Side-chain changes at the interface of a minibinder with A7UA95

The starting design is an 81-residue minibinder for which no reliable placement is predicted on its target, the protein with UniProt accession A7UA95 (possibly one domain of it). All structures and effects on binding described here are computed rather than measured.

Target sequence: ASLSLLSISDLVPDLQFIFFWMSNAIEILYFIQQKSPAYMQTIELMDDKAGSKESLLSATISANEEAMTILEEVIMYTFQQCVYYITKTLYVVLPGLLDCNPFGTEPSSEQCRRAAGVCVCAVCVMPEAVRRVVSVFQTTSDLLQQYQVHSEIQSQMFAYLFFFTNVSLFNQLIDKGPARGWFQRSRVLQIQASVKILLDWAKGAGHNHLAQKFFAKFCSTVTILASPPQQLSQMSWKALCAEHPSLKPVQLHRILTQYQLMAELGPLPIWQPSSEDEAYIYRTVDLLESFENH

Starting design: SKVRITIEVEGPPEVAEILAEVIRWLAEQAGAEEVEVRVEDGRVTITITGLSEEMAKYLLELIKRLAEKYGVKVTYEIEEL

Structure prediction before any mutation:
């Protein structure tokens, strides 16, 4: 049994080994796939002097299928191992995004105050908690590039990491947010700033489309919670559902309830769910998302 | 420290020989100094020389999982160089 590791840097030697195997298995699989049609054509053109052409073709197809099956198992196994180690680390560091203050450094420094005309104490510095998360993504990117992993596999890896981040942060916010004060206005703005740092990393790394697709639920949640009351109170239930399709009705309802509490708003008629959504909300007690992608 | 791994594969000849070629390729990519594959009487023997002990352990774990999947019996020995 391996120890649970808190830092991605402690896992790099193991990840290098696993990425090495995965990358090379992928390359061999592609070579076999590309080579197989041409080789079958070569057999088809052979002189069938001994009547053995059909037997050779059959044996070649069988051998290629078995080799490809073995290589696909290697790729799947190594991909799963990479994801396991990376997400184990990511699970440990992600909660820090909800508690950190991306605006807060030594705010009482006289040097910070003396930078008059620019509020350097409010400058969005990458706090330790955000740096730990970004480091996981950056290390993954570096390893994928180091081993020249095929772009489709890189996309699948980051899609899963953004999905995992989405589920982890959303579930923690919903489950622990009331007790932790994470729905308070100042806290939501801090969370929004921390998320922006990660999204900026994703954009700079060329993964913006994956982040937009797989990190949508948490980002929508933060967007709603950060909205000024004057703007949000003018949006109907139907409009909010249309604006945030990643949120289930029960989840949107819970978010709006927390927003009303934070903003000291009473129930708003405009936020009343449709009759269909209300029935769904009444039947549904599970607000949390699953980490399983079956 | 460097090791030598001797792997014996018993099973249907087509599967055993293909698995041996996959193992040869994986070992070469892992930096093995020498890889020999012998096929004798339906038994395939693979000798991999020059991997670190850590790399050899990872390779052997992968080979064991593949062997279980395909119903091929694998035995091995590791010796230090």
């Amino acid at each position: 049994a391996s120890l649970s590791l808190l830092s991605i840097s402690d896992l790099v030697p193991d990840l290098q080994f696993i990425f090495f195997w995965m990358s090379n298995a992928i390359e061999i699989l592609y070579f076999i796939q590309q080579k197989s049609p041409a080789y079958m054509q070569t057999i088809e053109l052979m002189d069938d002097k001994a009547g053995s052409k059909e037997s050779l073709l059959s044996a070649t197809i069988s051998a290629n299928e078995e080799a490809m099956t073995i290589l696909e198992e290697v790729i799947m196994y190594t991909f799963q191992q990479c994801v396991y180690y990376i997400t184990k680390t990511l699970y440990v560091v992600l909660p820090g995004l909800l508690d950190c203050n991306p605006f807060g450094t030594e705010p009482s420094s006289e040097q910070c105050r003396r930078a008059a005309g620019v509020c350097v104490c409010a400058v969005c510095v990458m706090p330790e908690a955000v740096r730990r998360v970004v480091s996981v993504f950056q290390t993954t990117s570096d390893l994928l590039q180091q081993y020249q992993v095929h772009s489709e596999i890189q996309s699948q890896m980051f899609a899963y990491l953004f999905f995992f981040t989405n589920v982890s942060l959303f579930n923690q916010l919903i489950d622990k947010g009331p007790a932790r004060g994470w729905f308070q206005r100042s806290r939501v703005l801090q969370i929004q700033a921390s998320v922006k740092i990660l999204l900026d990393w994703a954009k700079g790394a060329g993964h913006n489309h994956l982040a937009q697709k797989f990190f949508a639920k948490f980002c929508s949640t933060v967007t709603i919670l950060a909205s000024p009351p004057q703007q949000l109170s003018q949006m109907s239930w139907k409009a909010l559902c249309a604006e945030h399709p990643s949120l289930k009705p029960v989840q949107l309802h819970r978010i709006l309830t927390q927003y009303q509490l934070m903003a000291e708003l009473g129930p708003l008629p405009i936020w009343q769910p449709s009759s269909e959504d209300e029935a769904y909300i009444y039947r549904t007690v599970d607000l949390l998302e699953s980490f399983e992608n079956h | 420290s460097k090791v030598r791994i001797t792997i014996e594969v018993e099973g249907p000849p087509e599967v055993a020989e293909i698995l041996a070629e996959v193992i040869r390729w994986l070992a070469e990519q892992a930096g093995a100094e020498e890889v020999e594959v012998r096929v004798e009487d339906g038994r395939v023997t693979i000798t991999i020389t020059g991997l670190s002990e850590e790399m050899a352990k990872y390779l052997l774990e992968l080979i064991k999982r593949l062997a279980e999947k395909y119903g091929v019996k694998v035995t091995y020995e590791i010796e230090e160089l």

Each mutant is made from the running best and compared with it. Mutations always refer to the binder.

For Q29Y, the prediction is no difference. An aromatic ring in place of this helix 1 amide leaves the binder still without a defined position, and the starting design is retained.

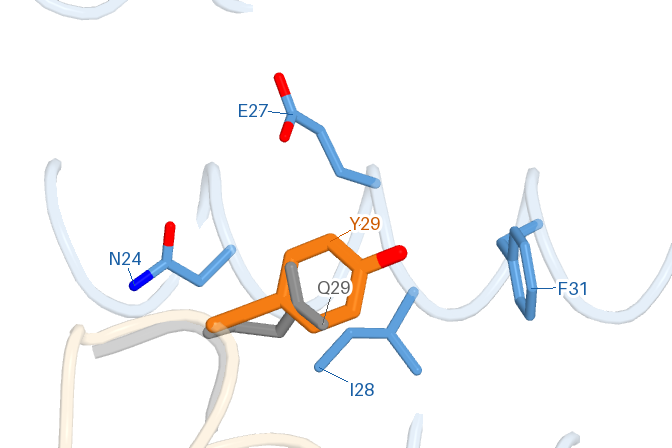
Q29Y near target N24, E27, I28 and F31, with the old binder laid onto the new pose, the old side chain gray, the new orange and target residues blue. Dashes in these pictures mark polar contacts in a single prediction; the text follows the consensus of the predictions, so the two can differ.

Modelling R65F gives greatly improved binding. The binder now settles on the target, with F65 in helix 2 lying against target E73 and Y77. A flat, nonpolar ring probably suits this helical surface better than a flexible, charged arginine. The mutant becomes the running best.

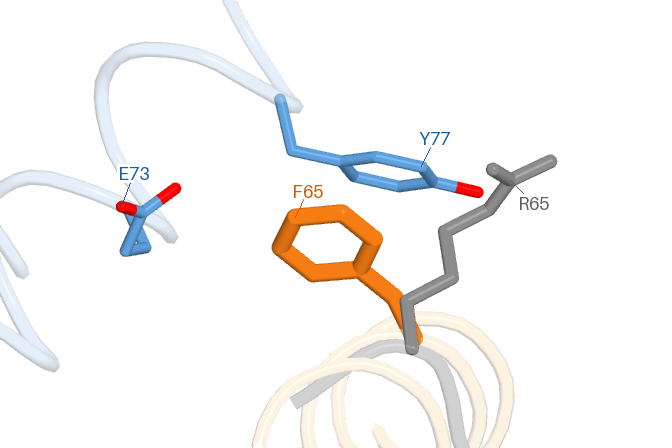
R65F with target E73 and Y77.

The predicted effect of I18L+Q29E+F65R on binding is strongly negative. Beforehand, binder I18 rests on target A63, E66 and A67, while binder Q29 touches target N24 and hydrogen-bonds to E27. Afterwards, the binder has no dependable placement. Losing the F65 ring is a likely cause, although its effect is not isolated.

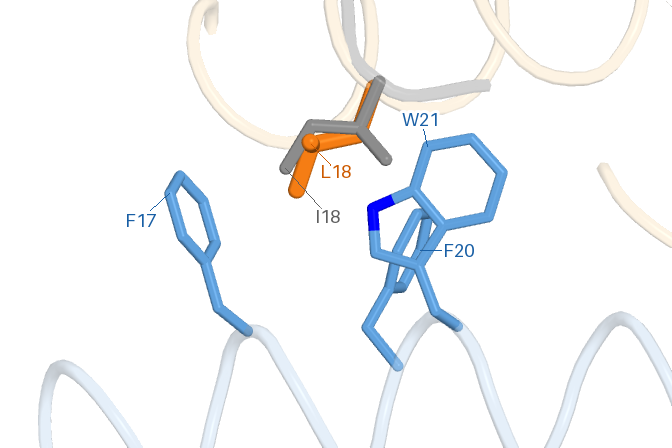
I18L near target F17, F20 and W21, with the old binder superposed on the new pose.

With Q29E+E54L+F65R, binding is expected to fall far below the running best. Binder E54 in helix 2 originally meets target F17. Leucine might seem a natural partner for that ring, but it does not keep the binder positioned alongside the other two mutations.

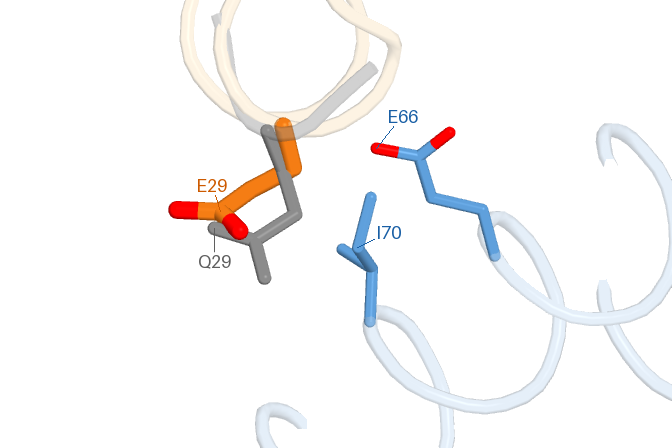
Q29E near target E66 and I70, with the old binder superposed on the new pose.

Introducing Q29E+M55F+F65R is predicted to lower binding sharply. Binder M55 in helix 2 sits against target F17 and F20 before the change, and the placement becomes uncertain after it. Because Q29E and F65R recur, little can be concluded about M55F itself.

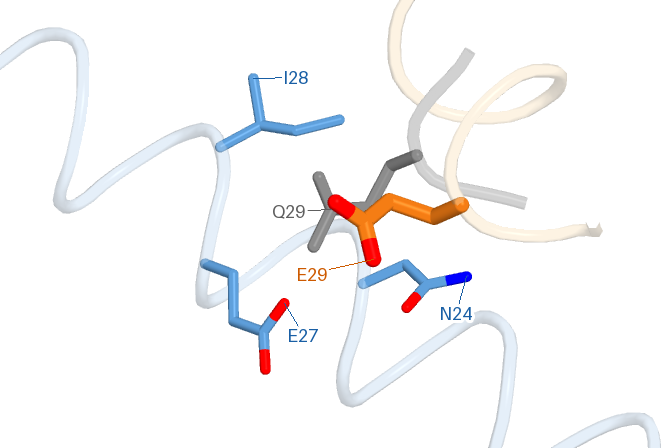
Q29E with target N24, E27 and I28.

For E61T+F65Y, the prediction is far better binding. Binder Y65 keeps the ring contacts with target E73 and Y77 and adds a hydrogen bond to E73. One helical turn away, T61 packs against target Y77, which E61 only grazed. Binder M55 also gains contact with target W21, while binder Y58 loses its packing and hydrogen bond with target Q81. The new hydroxyl and the closer fit at 61 may both contribute, and both mutations are carried forward.

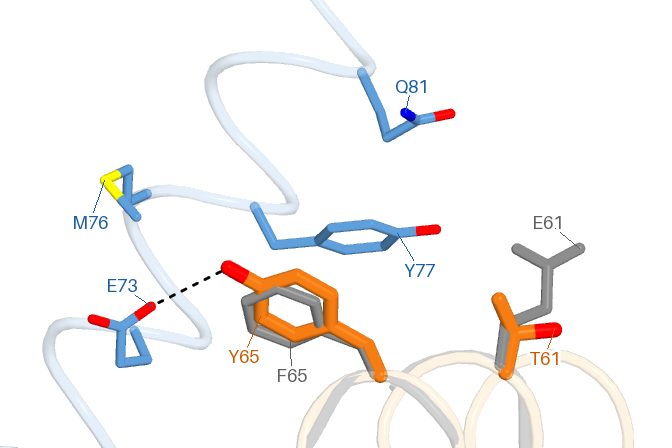
F65Y and E61T with target E73, M76, Y77 and Q81.

Modelling Q29R+T61E+Y65R gives severely impaired binding. Binder R29 hydrogen-bonds to target N24 and lies along N24, E27 and I28, and binder Y58 gains contact with target F17. However, R65 touches target Y77 without engaging E73, and E61 scarcely reaches Y77. These losses appear to outweigh the gains, and arginine does not pair with target E73 despite their opposite charges.

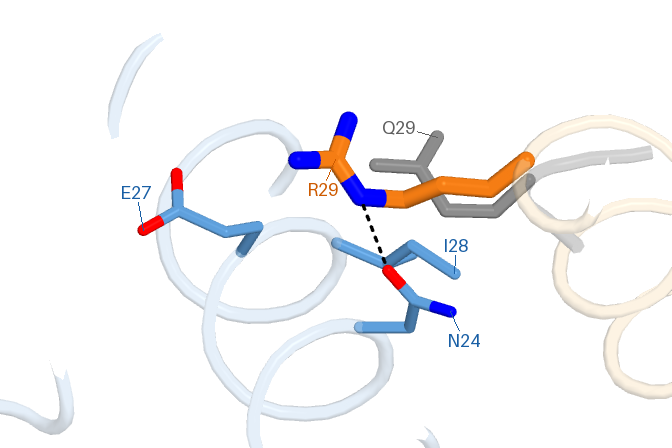
Q29R with target N24, E27 and I28.

The computed effect of A30M+E54I+Y58V+L66V is strongly negative, and no clear binding position remains. In the running best, binder A30 faces target F20 and W21, binder E54 meets target F17, binder Y58 covers target I18 and W21, and binder L66 rests on target I70 and V74. Methionine may crowd the space at 30, while the two valines shorten packing side chains and favor helices only weakly. The contributions cannot be separated.

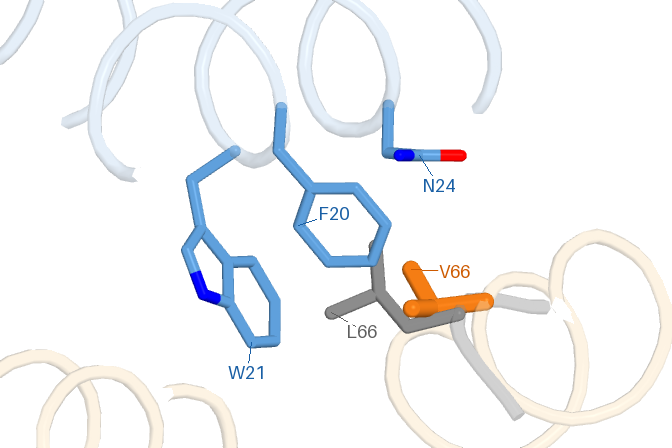
L66V near target F20, W21 and N24, with the old binder superposed on the new pose.

With Q29E+T61E+Y65L, binding is expected to drop steeply relative to the running best. The binder again lacks a settled position, so its hydrogen bonds to target E27 and E73 are no longer supported. Leucine is nonpolar but has neither ring nor hydroxyl, suggesting that hydrophobicity alone may be insufficient at 65. The two added negative charges could also be responsible.

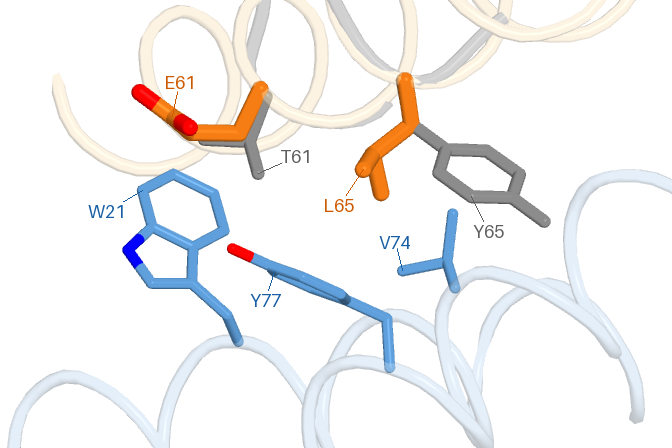
Y65L and T61E near target W21, V74 and Y77, with the old binder superposed on the new pose.

Introducing E21Q+Q29E+E54R+L62I+L81K is predicted to raise binding. In helix 2, binder I62 keeps leucine's contacts with target W21, V74 and Y77 and adds T78, while R54 stays against target F17. Binder E29 gives up the hydrogen bond to target E27 but packs against N24 and I28. Backbone hydrogen bonds appear between binder L26 and target N24, and between binder M55 and target W21. Binder positions 21 (helix 1) and 81 (the chain's end) make no lasting target contact. No single mutation can be credited, but Q29E is evidently tolerated here. All five are carried forward.

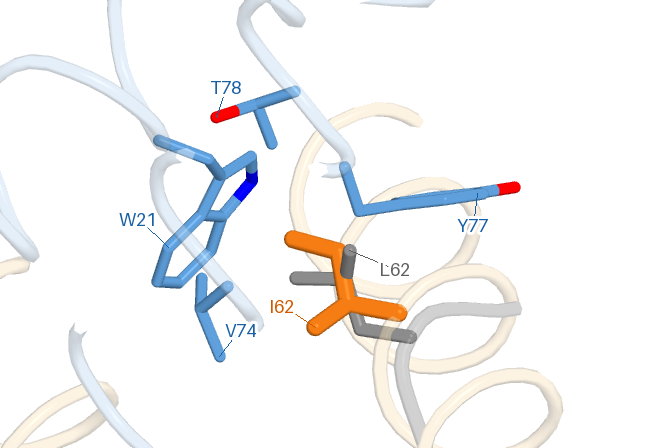
L62I with target W21, V74, Y77 and T78.

For L19I+L51I+T61K, the prediction is essentially no difference. Binder I19 in helix 1 only brushes target I70, where leucine packed, and I51 in strand 3 loses contact with target W21. K61 merely skims target Y77 and Y85. Binder K69 stops packing against target E73, and binder E14 and E29 approach the like charges of target E66 and E27, respectively. The contacts do not explain why this costs so little, and the running best stands.

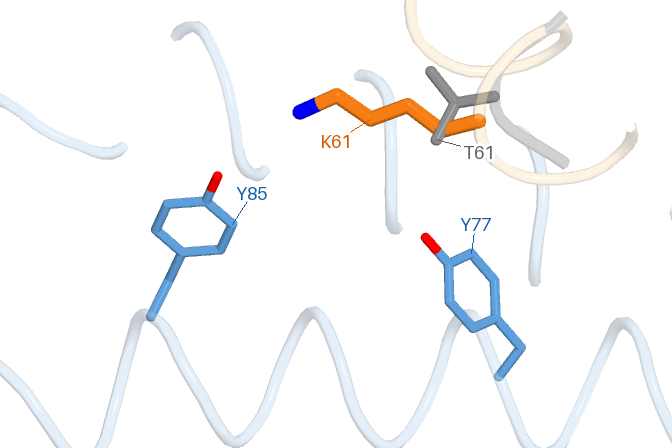
T61K with target Y77 and Y85.

Modelling T61M gives slightly improved binding. Both side chains lie against target Y77, so no new partner explains the gain. Methionine may fit the ring more closely or support helix 2 better than the β-branched threonine. The mutation is kept.

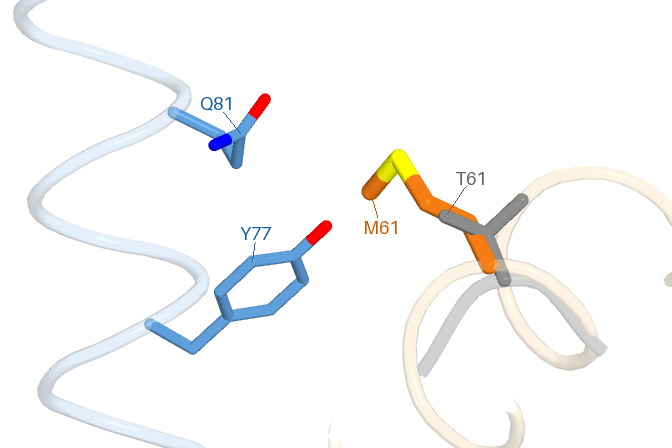
T61M with target Y77 and Q81.

The predicted effect of M55W is strongly negative. Binder W55 retains contact with target F17 and F20 and the backbone hydrogen bond to W21, but no longer packs against W21. Binder L51 also loses target W21, binder E29 loses target I28, and the salt bridge from binder R54 to target D14 breaks, although binder L26 gains packing with target N24. The rigid indole is probably too bulky for an aromatic cluster that flexible methionine can follow.

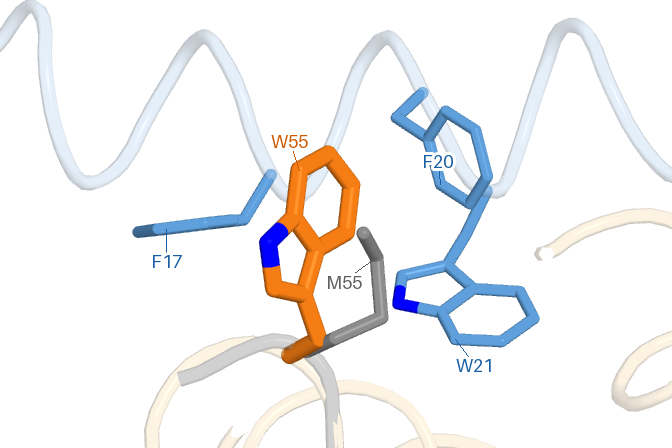
M55W with target F17, F20 and W21.

With Y58N, binding is expected to decrease slightly. Binder Y58 in helix 2 hydrogen-bonds to target D14 and covers D14, F17 and I18. Asparagine gives up D14 but touches target F17, I18 and W21, which may limit the cost. Binder L26 replaces E29 in packing against target N24, and binder M61 loses target Y77. Tyrosine is retained.

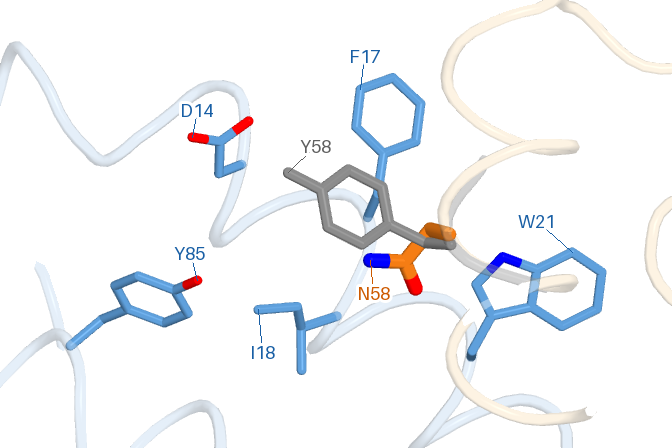
Y58N with target D14, F17, I18, W21 and Y85.

The best design overall is E21Q+Q29E+E54R+E61M+L62I+R65Y+L81K relative to the start, and it is predicted to bind far better.

Final design: SKVRITIEVEGPPEVAEILAQVIRWLAEEAGAEEVEVRVEDGRVTITITGLSERMAKYLLMIIKYLAEKYGVKVTYEIEEK

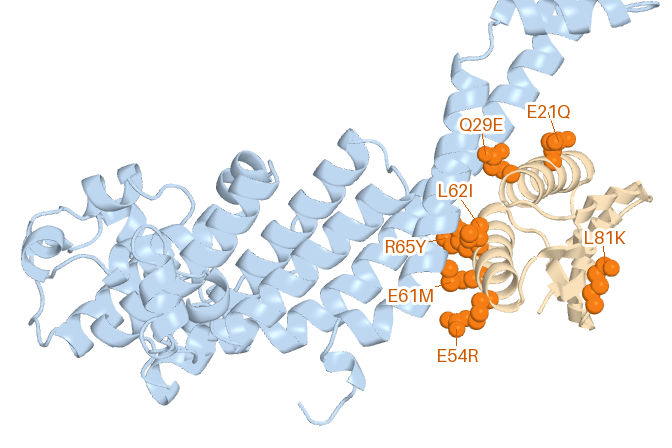
The final complex, with the target pale blue, the binder pale orange and side chains that differ from the start as orange spheres.

The predictions favor two binder helices presenting a largely nonpolar face. Binder L26, A30, M55, L59 and I62 surround target W21, while binder I18, L19, V22, L66 and Y70 cover target I70. The clearest preferences are an aromatic ring at 65, with tyrosine able to hydrogen-bond to target E73, and methionine over tryptophan at 55. Methionine at 61 and tyrosine at 58 bring smaller advantages. Binder R54 and K69 form salt bridges with target D14 and E73, though neither is tested alone. The predictions argue against arginine at 65, excess bulk at 55, and the combination that enlarges 30 while trimming 58 and 66.